User: A glutamate on a helix of starfish D-dopachrome decarboxylase faces a lysine, an arginine and another glutamate from my antibody Fv. What surrounds it?

Target: MPFCELNTSVPKAKVDESFVKEFSQLVANIVDGPEKGVTIQVNPDQIIIRAGSMEPSAIAEIHGYNPDYFTDVMREKWVVSLTSFLSEKLGITDHGRIIVSFHHKAPTHVGIFGKLVSQMKPK

Starting Fv: VH: EVQLVQSGAEVKKPGSSVKVSCKASGGTFSKYAISWVRQAPGQGLEWMGVILIFSGLTDYAQKFQGRVTITADESTSTAYMELSSLRSEDTAVYYCARDRDEVFTFGLAYWGQGTLVTVSS VL: NFMLTQPHSVSESPGKTVTISCTRSSGSFTKVFLQWYQQRPGSAPTTVIYRANERPSGVPDRFSGSIDSSSNSASLTISGLKTEDEADYYCQSVNLKHFNLVFGGGTKLTVL

In silico complex, binder last:
């Protein structure tokens, strides 16, 4: 179940409901899984300086516990896919201003439904 | 000026292998992705696989898994596709194609001229 | 994996407008990963639309593309049809998990 947090200096008008829904569908397509397992949080209008510049930038943080989503191969696929999507949708043509980071967590460090994932039956 | 030049046509027997070359010019070879696409006579386009040259990552269509190998030689700016255990249904034109951008955008902006491979007894 | 379904053939008269559909079987289209190719007999394909609605340099503005989210379909529209537009047309998207490029079955456009 991936959780994606996007922080961007891009105005809220560029990250409307249509963008968020498309981002959710993209993430489901990346992991080849059901969209119901995807959570997207978008924070527009953020104050971000990168390399001394206030030009538009974006920071995407990918969290989850499923090891199949965080292999070396999958991380490269996430970065390529998200960079293309965010560059086009946010108008950030300098790909060096789009940062993607991965936060693979143990099932003992994630809770949902009032339980640790490690306490749930594998299904 | 981007150019993809492929090796010439080949006639092969069933059970043999073929290796098609694709020499790229224009831009920095190691920064791009090269895909291989085939087209049987009178049929549509069929993606076979890709190499991301910088990382060496390859990915293949399930249909060709175990029979196809895609490689690249940076010193000659040449990509290769090798298909083994050839059958008559492998008769097709084989294309190499390159992405528009150094970040793989999953589009095929530049195409080689195609290489006809004929598999007959 | 998903499939892209196109009509097998379409025909229309010179000067008219034709629309070629491309329907995705599962998952949603993402604009940035949708291309259209033209292939004339005996030639390699060439790109006429990328990122769903953008034209490469040299492609006439009578070629356009769109996505209809409600039907999960993409469209290539060619207005002011010319006899030189007679070709096979392919839509293409990607299975992002496998970097697998997926082509539609192709549509033969006849200009009568």
């Amino acid at each position: 179940m991936p959780f994606c947090e996007l922080n961007t200096s891009v105005p809220k008008a560029k990250v409307d409901e249509s963008f968020v829904k498309e981002f959710s569908q993209l993430v489901a397509n990346i992991v080849d899984g059901p969209e119901k397992g995807v959570t997207i949080q978008v924070n527009p209008d953020q104050i971000i300086i990168r390399a001394g510049s206030m030009e538009p930038s974006a920071i995407a943080e990918i969290h989850g516990y499923n090891p199949d989503y965080f292999t070396d191969v999958m991380r490269e696929k996430w970065v390529v896919s998200l960079t293309s999507f965010l560059s086009e949708k946010l108008g950030i043509t300098d790909h060096g201003r789009i940062i993607v980071s991965f936060h693979h967590k143990a099932p003992t460090h994630v809770g949902i439904f009032g339980k640790l994932v490690s306490q749930m039956k594998p299904k | 000026e981007v150019q993809l030049v492929q090796s010439g046509a080949e006639v092969k027997k069933p059970g043999s292998s073929v290796k098609v070359s694709c020499k790229a010019s224009g831009g920095t070879f190691s920064k791009y992705a090269i895909s291989w696409v085939r087209q049987a006579p009178g049929q549509g386009l069929e993606w076979m696989g890709v190499i991301l040259i910088f990382s060496g990552l390859t990915d293949y269509a399930q249909k060709f898994q175990g029979r196809v190998t895609i490689t690249a030689d940076e010193s000659t700016s040449t990509a290769y596709m090798e298909l083994s255990s050839l059958r008559s249904e492998d008769t097709a034109v084989y294309y190499c194609a390159r992405d528009r951008d150094e970040v793989f955008t999953f589009g095929l902006a530049y195409w080689g001229q195609g290489t006809l491979v004929t598999v007959s007894s | 994996n998903f499939m892209l379904t196109q009509p097998h053939s379409v025909s229309e008269s010179p000067g008219k407008t034709v629309t070629i559909s491309c329907t995705r079987s599962s998952g949603s289209f993402t604009k940035v990963f949708l291309q259209w190719y033209q292939q004339r007999p005996g030639s390699a394909p060439t790109t006429v639309i990328y990122r769903a609605n953008e034209r490469p340099s040299g492609v006439p503005d009578r070629f356009s593309g769109s996505i209809d989210s409600s039907s999960n379909s993409a469209s290539l529209t060619i207005s002011g049809l010319k006899t030189e537009d007679e070709a096979d047309y392919y839509c293409q998207s990607v299975n992002l998990k496998h970097f697998n490029l997926v082509f539609g079955g192709g549509t033969k456009l006849t200009v009568l």

Model: That is target E88, on a mostly helical site. All structures and binding outcomes here are computed predictions, with no experimental measurement behind them. Numbering is sequential along each chain, and residues without a VH or VL label belong to the target.

E88 forms salt bridges with VL K31 and VL R51, while VL E54 lies nearby. The light chain also covers Q25, L26 and N29. VH CDR-H3 rests on V80, and VH CDR-H2 reaches E76 and K77. This design is the first running best.

User: Does VL S28Y show enhanced affinity over the running best?

Model: No, predicted affinity is comparable, so serine stays. In CDR-L1, it lies against Q25 and makes a backbone hydrogen bond to N29. Tyrosine keeps both and adds packing against A28, N29 and E35, but the wider footprint brings no clear benefit.

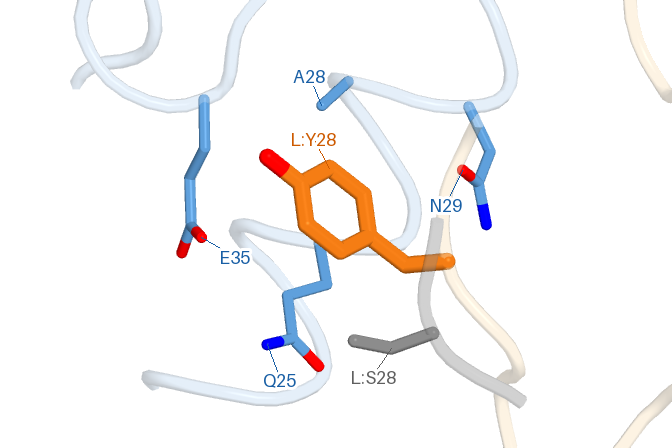
VL S28Y, with the old side chain gray, the new one orange, and target Q25, A28, N29 and E35 blue. In every panel, a dashed line is a polar contact in that particular model; a bond that most other predictions lack is treated as absent in the text.

User: What would you anticipate for binding with VL R51W?

Model: A large predicted decline. The CDR-L2 arginine pairs with E88, whereas the tryptophan variant cannot be placed reliably on the target. Trading a complementary charge for a bulky neutral ring is a likely cause.

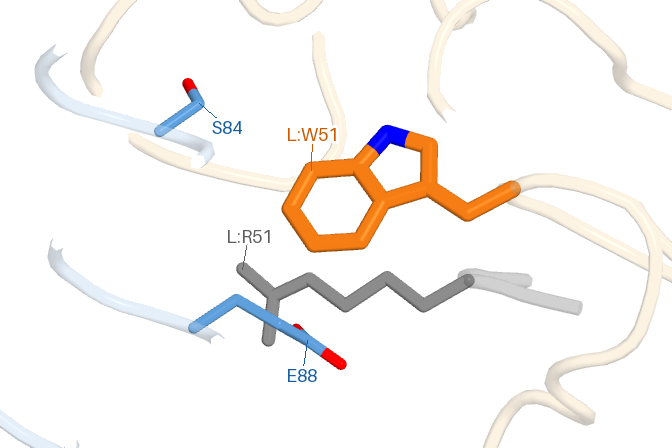
VL R51W with target S84 and E88.

User: How does VH S55T compare with the running best?

Model: It falls far short in predicted affinity. The CDR-H2 serine hydrogen-bonds to E76, and with threonine no dependable binding arrangement emerges. Threonine retains a hydroxyl, so its extra methyl may crowd the site or disturb the loop.

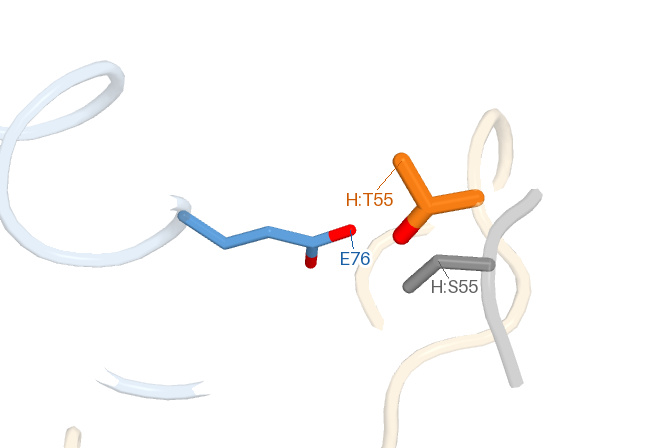
VH S55T with target E76.

User: Say whether VL R51Y raises binding.

Model: It doesn't; it sharply lowers predicted binding. The model again leaves the complex uncertain. Tyrosine can donate a hydrogen bond but, like tryptophan, cannot replace the salt bridge to E88, suggesting that arginine's charge or flexible reach matters.

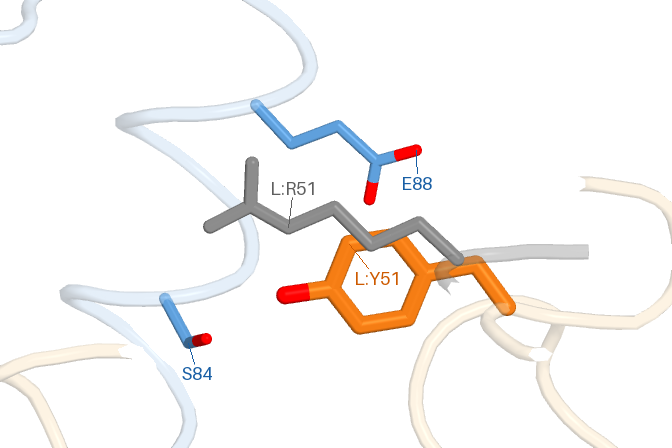
VL R51Y with target S84 and E88.

User: Does VH S55N/T105S gain or lose affinity?

Model: It loses a great deal of predicted affinity. Beforehand, VH S55 bonds to E76 and VH T105, in CDR-H3, only grazes S84. The variant's contacts are too uncertain to read. The earlier threonine result makes VH S55N a suspect, but this step cannot separate the substitutions.

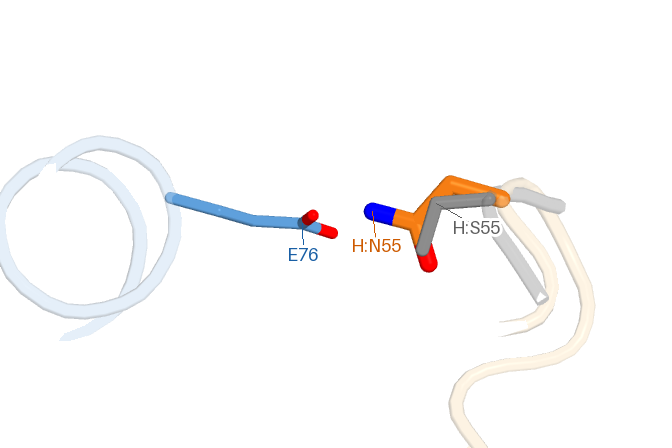
VH S55N with target E76, the variant overlaid on the earlier design's pose.

User: Does VL T30I enhance affinity?

Model: Yes, predicted affinity is greatly enhanced, and this becomes the running best. The CDR-L1 threonine only brushes E22, L26, N29 and F85, while isoleucine settles against E22, Q25, L26 and F85. A larger nonpolar side chain probably fills the hydrophobic patch at L26 and F85 better. Elsewhere, VL K31 gains a backbone hydrogen bond to E22, and VH L57 loses its contact with V73.

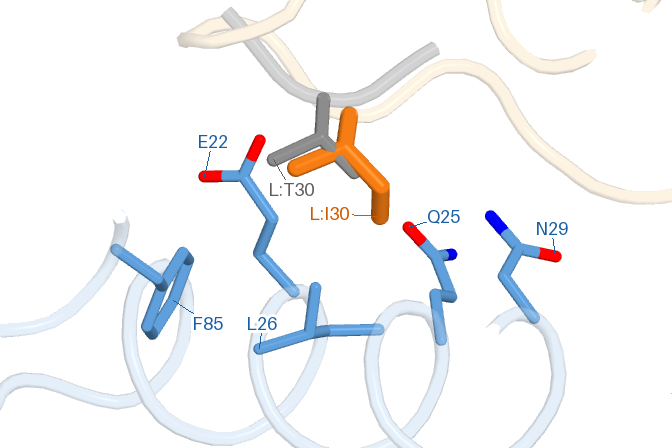
VL T30I with target E22, Q25, L26, N29 and F85.

User: What outcome would you expect from VL K31S?

Model: A predicted improvement, and it is carried forward. In the running best, this CDR-L1 lysine has its backbone bond to E22 but sits near the similarly charged K89. Serine keeps that bond and adds hydrogen bonds to E22 and K89, plausibly replacing repulsion with a polar fit.

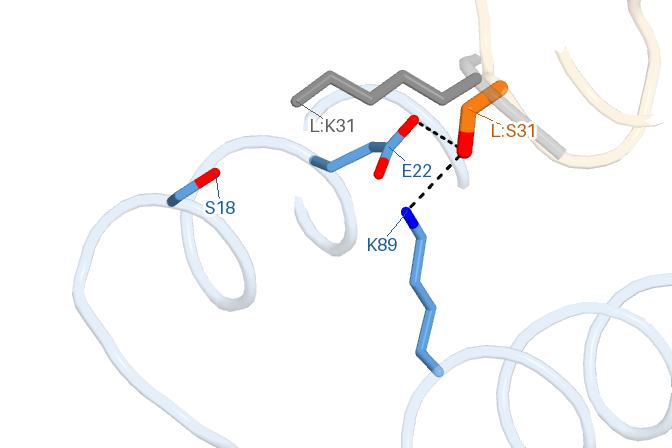
VL K31S with target S18, E22 and K89.

User: How does VL L101Y compare with the running best?

Model: It matches it closely in predicted affinity, so leucine stays. Neither residue at this CDR-L3 position touches the target consistently. VH V103 loses its packing against H95, at no evident cost.

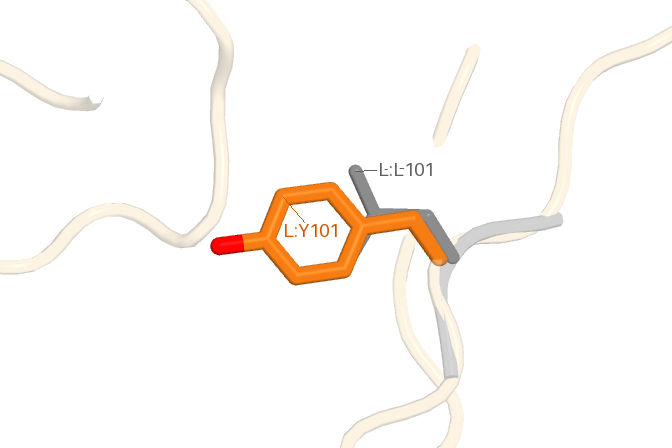
VL L101Y, with no target residue near enough to draw.

User: Say whether VL F99E raises binding.

Model: It doesn't; modelled binding drops steeply. The CDR-L3 phenylalanine lies against K77 and V80, whereas glutamate makes no lasting contact, even with that lysine. The spot seems to suit a ring that covers the valine and the lysine's hydrocarbon stem.

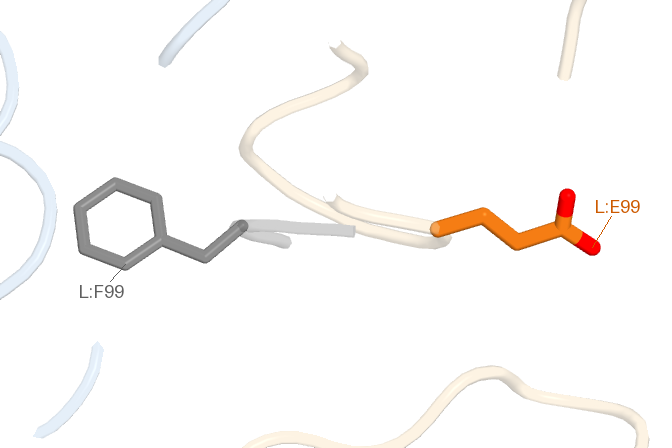
VL F99E, with the old binder overlaid on the new pose and no target residue near enough to draw.

User: Does VH F104P/VL E54K gain or lose affinity?

Model: It gains predicted affinity, and both substitutions join the running best. In CDR-L2, lysine turns a like-charge encounter with E88 into a salt bridge. In CDR-H3, proline preserves phenylalanine's contact with V80 and backbone hydrogen bond to S84, perhaps while stiffening the loop. Neighbouring VH V103 gains packing against V80 and T83, plus its own backbone bond to S84. Either substitution, or both, could be responsible.

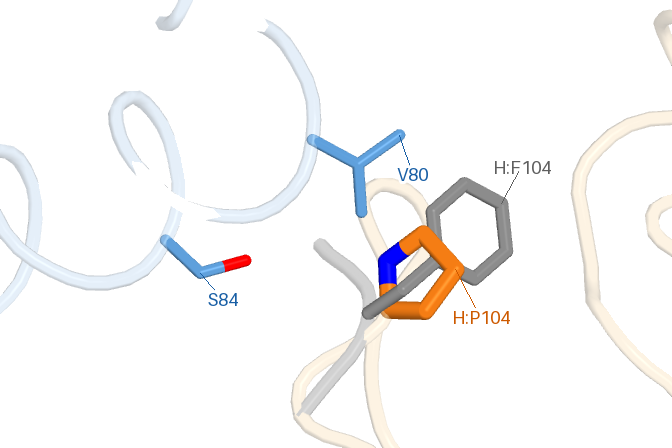
VH F104P with target V80 and S84.

User: Does VL S31T/V32I show enhanced affinity?

Model: No, computed affinity is comparable, and neither is kept. Threonine preserves serine's bonds to E22 and K89 and adds packing against E22. Isoleucine touches S84, F85 and E88, just as valine does. These CDR-L1 positions appear to tolerate slightly larger side chains without profiting from them.

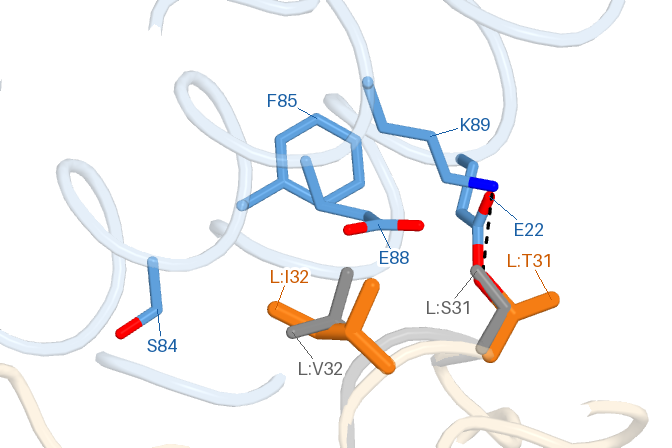
VL S31T/V32I with target E22, S84, F85, E88 and K89.

User: What would you anticipate from VH L52V/L57N?

Model: Essentially no predicted change, so both CDR-H2 leucines stay. VH L52 skims E76 and V80, and valine has no stable contact. VH N57 replaces leucine's packing against E76 with a hydrogen bond, while VH S55 loses its own. VL L96 releases N29, and VL K97 loses its backbone bond to K77 but gains contact with M74. These exchanges may cancel out.

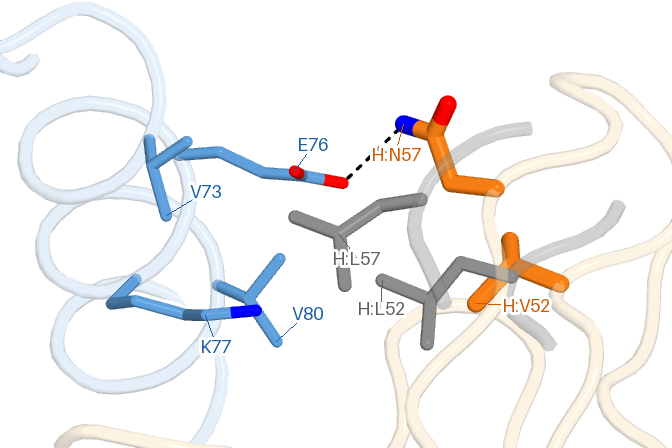
VH L52V/L57N with target V73, E76, K77 and V80.

User: How does VL I30V/V32F compare with the running best?

Model: It falls far short in the prediction. VL V30 touches E22, Q25 and N29 but lacks isoleucine's hold on L26 and F85. VL F32 keeps valine's partners and adds a backbone bond to E22. Despite some new contacts elsewhere, VL S31 loses its bond to K89, VL F33 leaves S81, and VH V103 loses its backbone bond to S84. An underfilled patch, a ring that displaces its neighbours, or both could explain the drop.

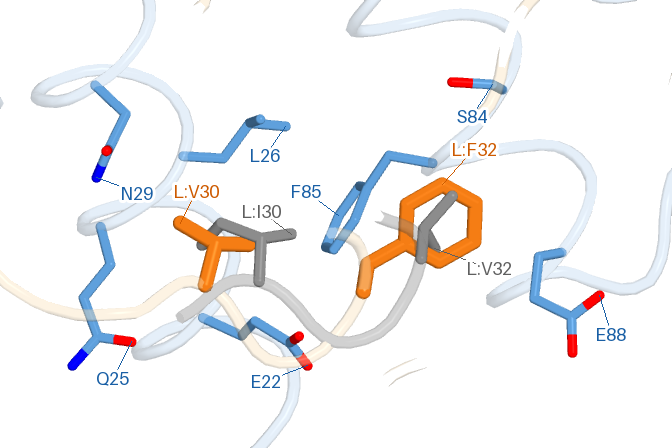
VL I30V/V32F with target E22, Q25, L26, N29, S84, F85 and E88.

User: Say whether VH F54L raises binding.

Model: It doesn't; predicted binding is flat, and phenylalanine stays. Neither side chain at this CDR-H2 position engages the target steadily, which probably explains the indifference.

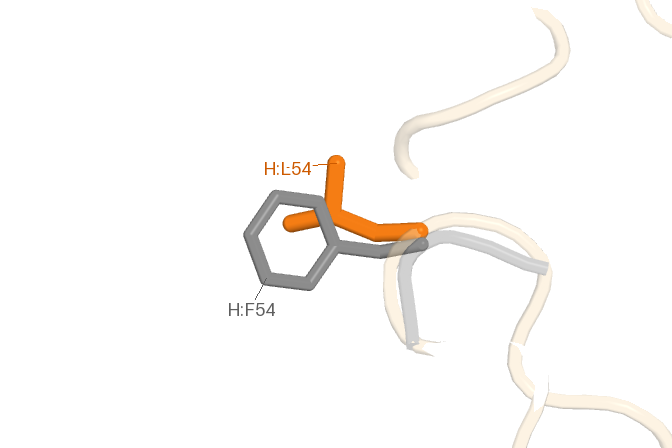
VH F54L, with no target residue near enough to draw.

User: Does VL F33S gain or lose affinity?

Model: It loses predicted affinity. The CDR-L1 ring rests against S81 and S84, and serine holds neither. VL I30 also loses F85 and VL V32 loses S84, so the ring may help seat the whole loop.

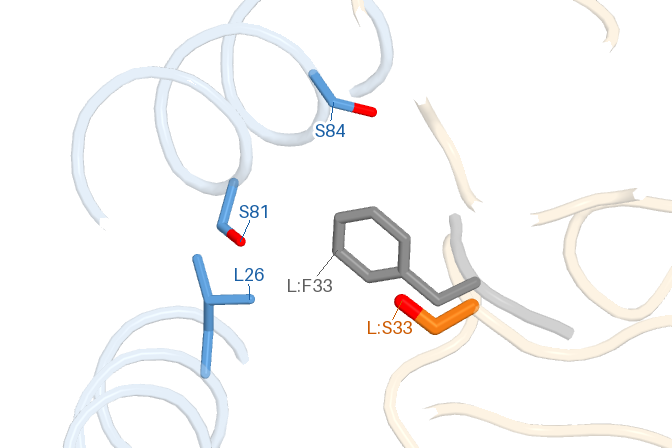
VL F33S with target L26, S81 and S84.

User: Which design is best overall?

Model: The one combining VH F104P with VL T30I/K31S/E54K. Its predicted binding is far better than that of the starting Fv, and its interface is modelled with confidence.

Its sequence: VH: EVQLVQSGAEVKKPGSSVKVSCKASGGTFSKYAISWVRQAPGQGLEWMGVILIFSGLTDYAQKFQGRVTITADESTSTAYMELSSLRSEDTAVYYCARDRDEVPTFGLAYWGQGTLVTVSS VL: NFMLTQPHSVSESPGKTVTISCTRSSGSFISVFLQWYQQRPGSAPTTVIYRANKRPSGVPDRFSGSIDSSSNSASLTISGLKTEDEADYYCQSVNLKHFNLVFGGGTKLTVL

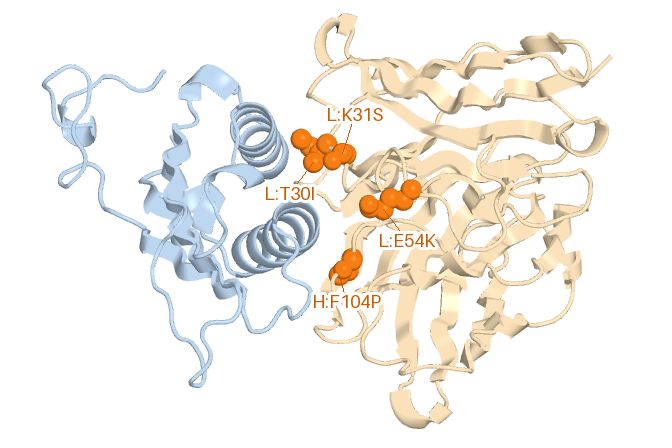
The whole final complex, with the target pale blue, the binder pale orange, and side chains that differ from the start as orange spheres.

User: What does this target want from a binder?

Model: The predictions favor nonpolar side chains fitted to its helices: isoleucine at VL 30 against L26 and F85, phenylalanine at VL 33 over S81 and S84, and phenylalanine at VL 99 over K77 and V80. Around these, they favor matched polar groups: arginine at VL 51 for E88, a small hydroxyl-bearing residue at VL 31 for E22 and K89, and serine at VH 55 beside E76. Lysine at VL 54, facing E88, and proline at VH 104, on V80, are supported only as a pair.

They disfavor aromatic replacements at VL 51, lysine beside K89, glutamate at VL 99, serine at VL 33, and even threonine at VH 55. They also penalize shrinking VL 30 while enlarging VL 32. Extra contact at VL 28 and substitutions at positions that do not touch the target bring no predicted gain.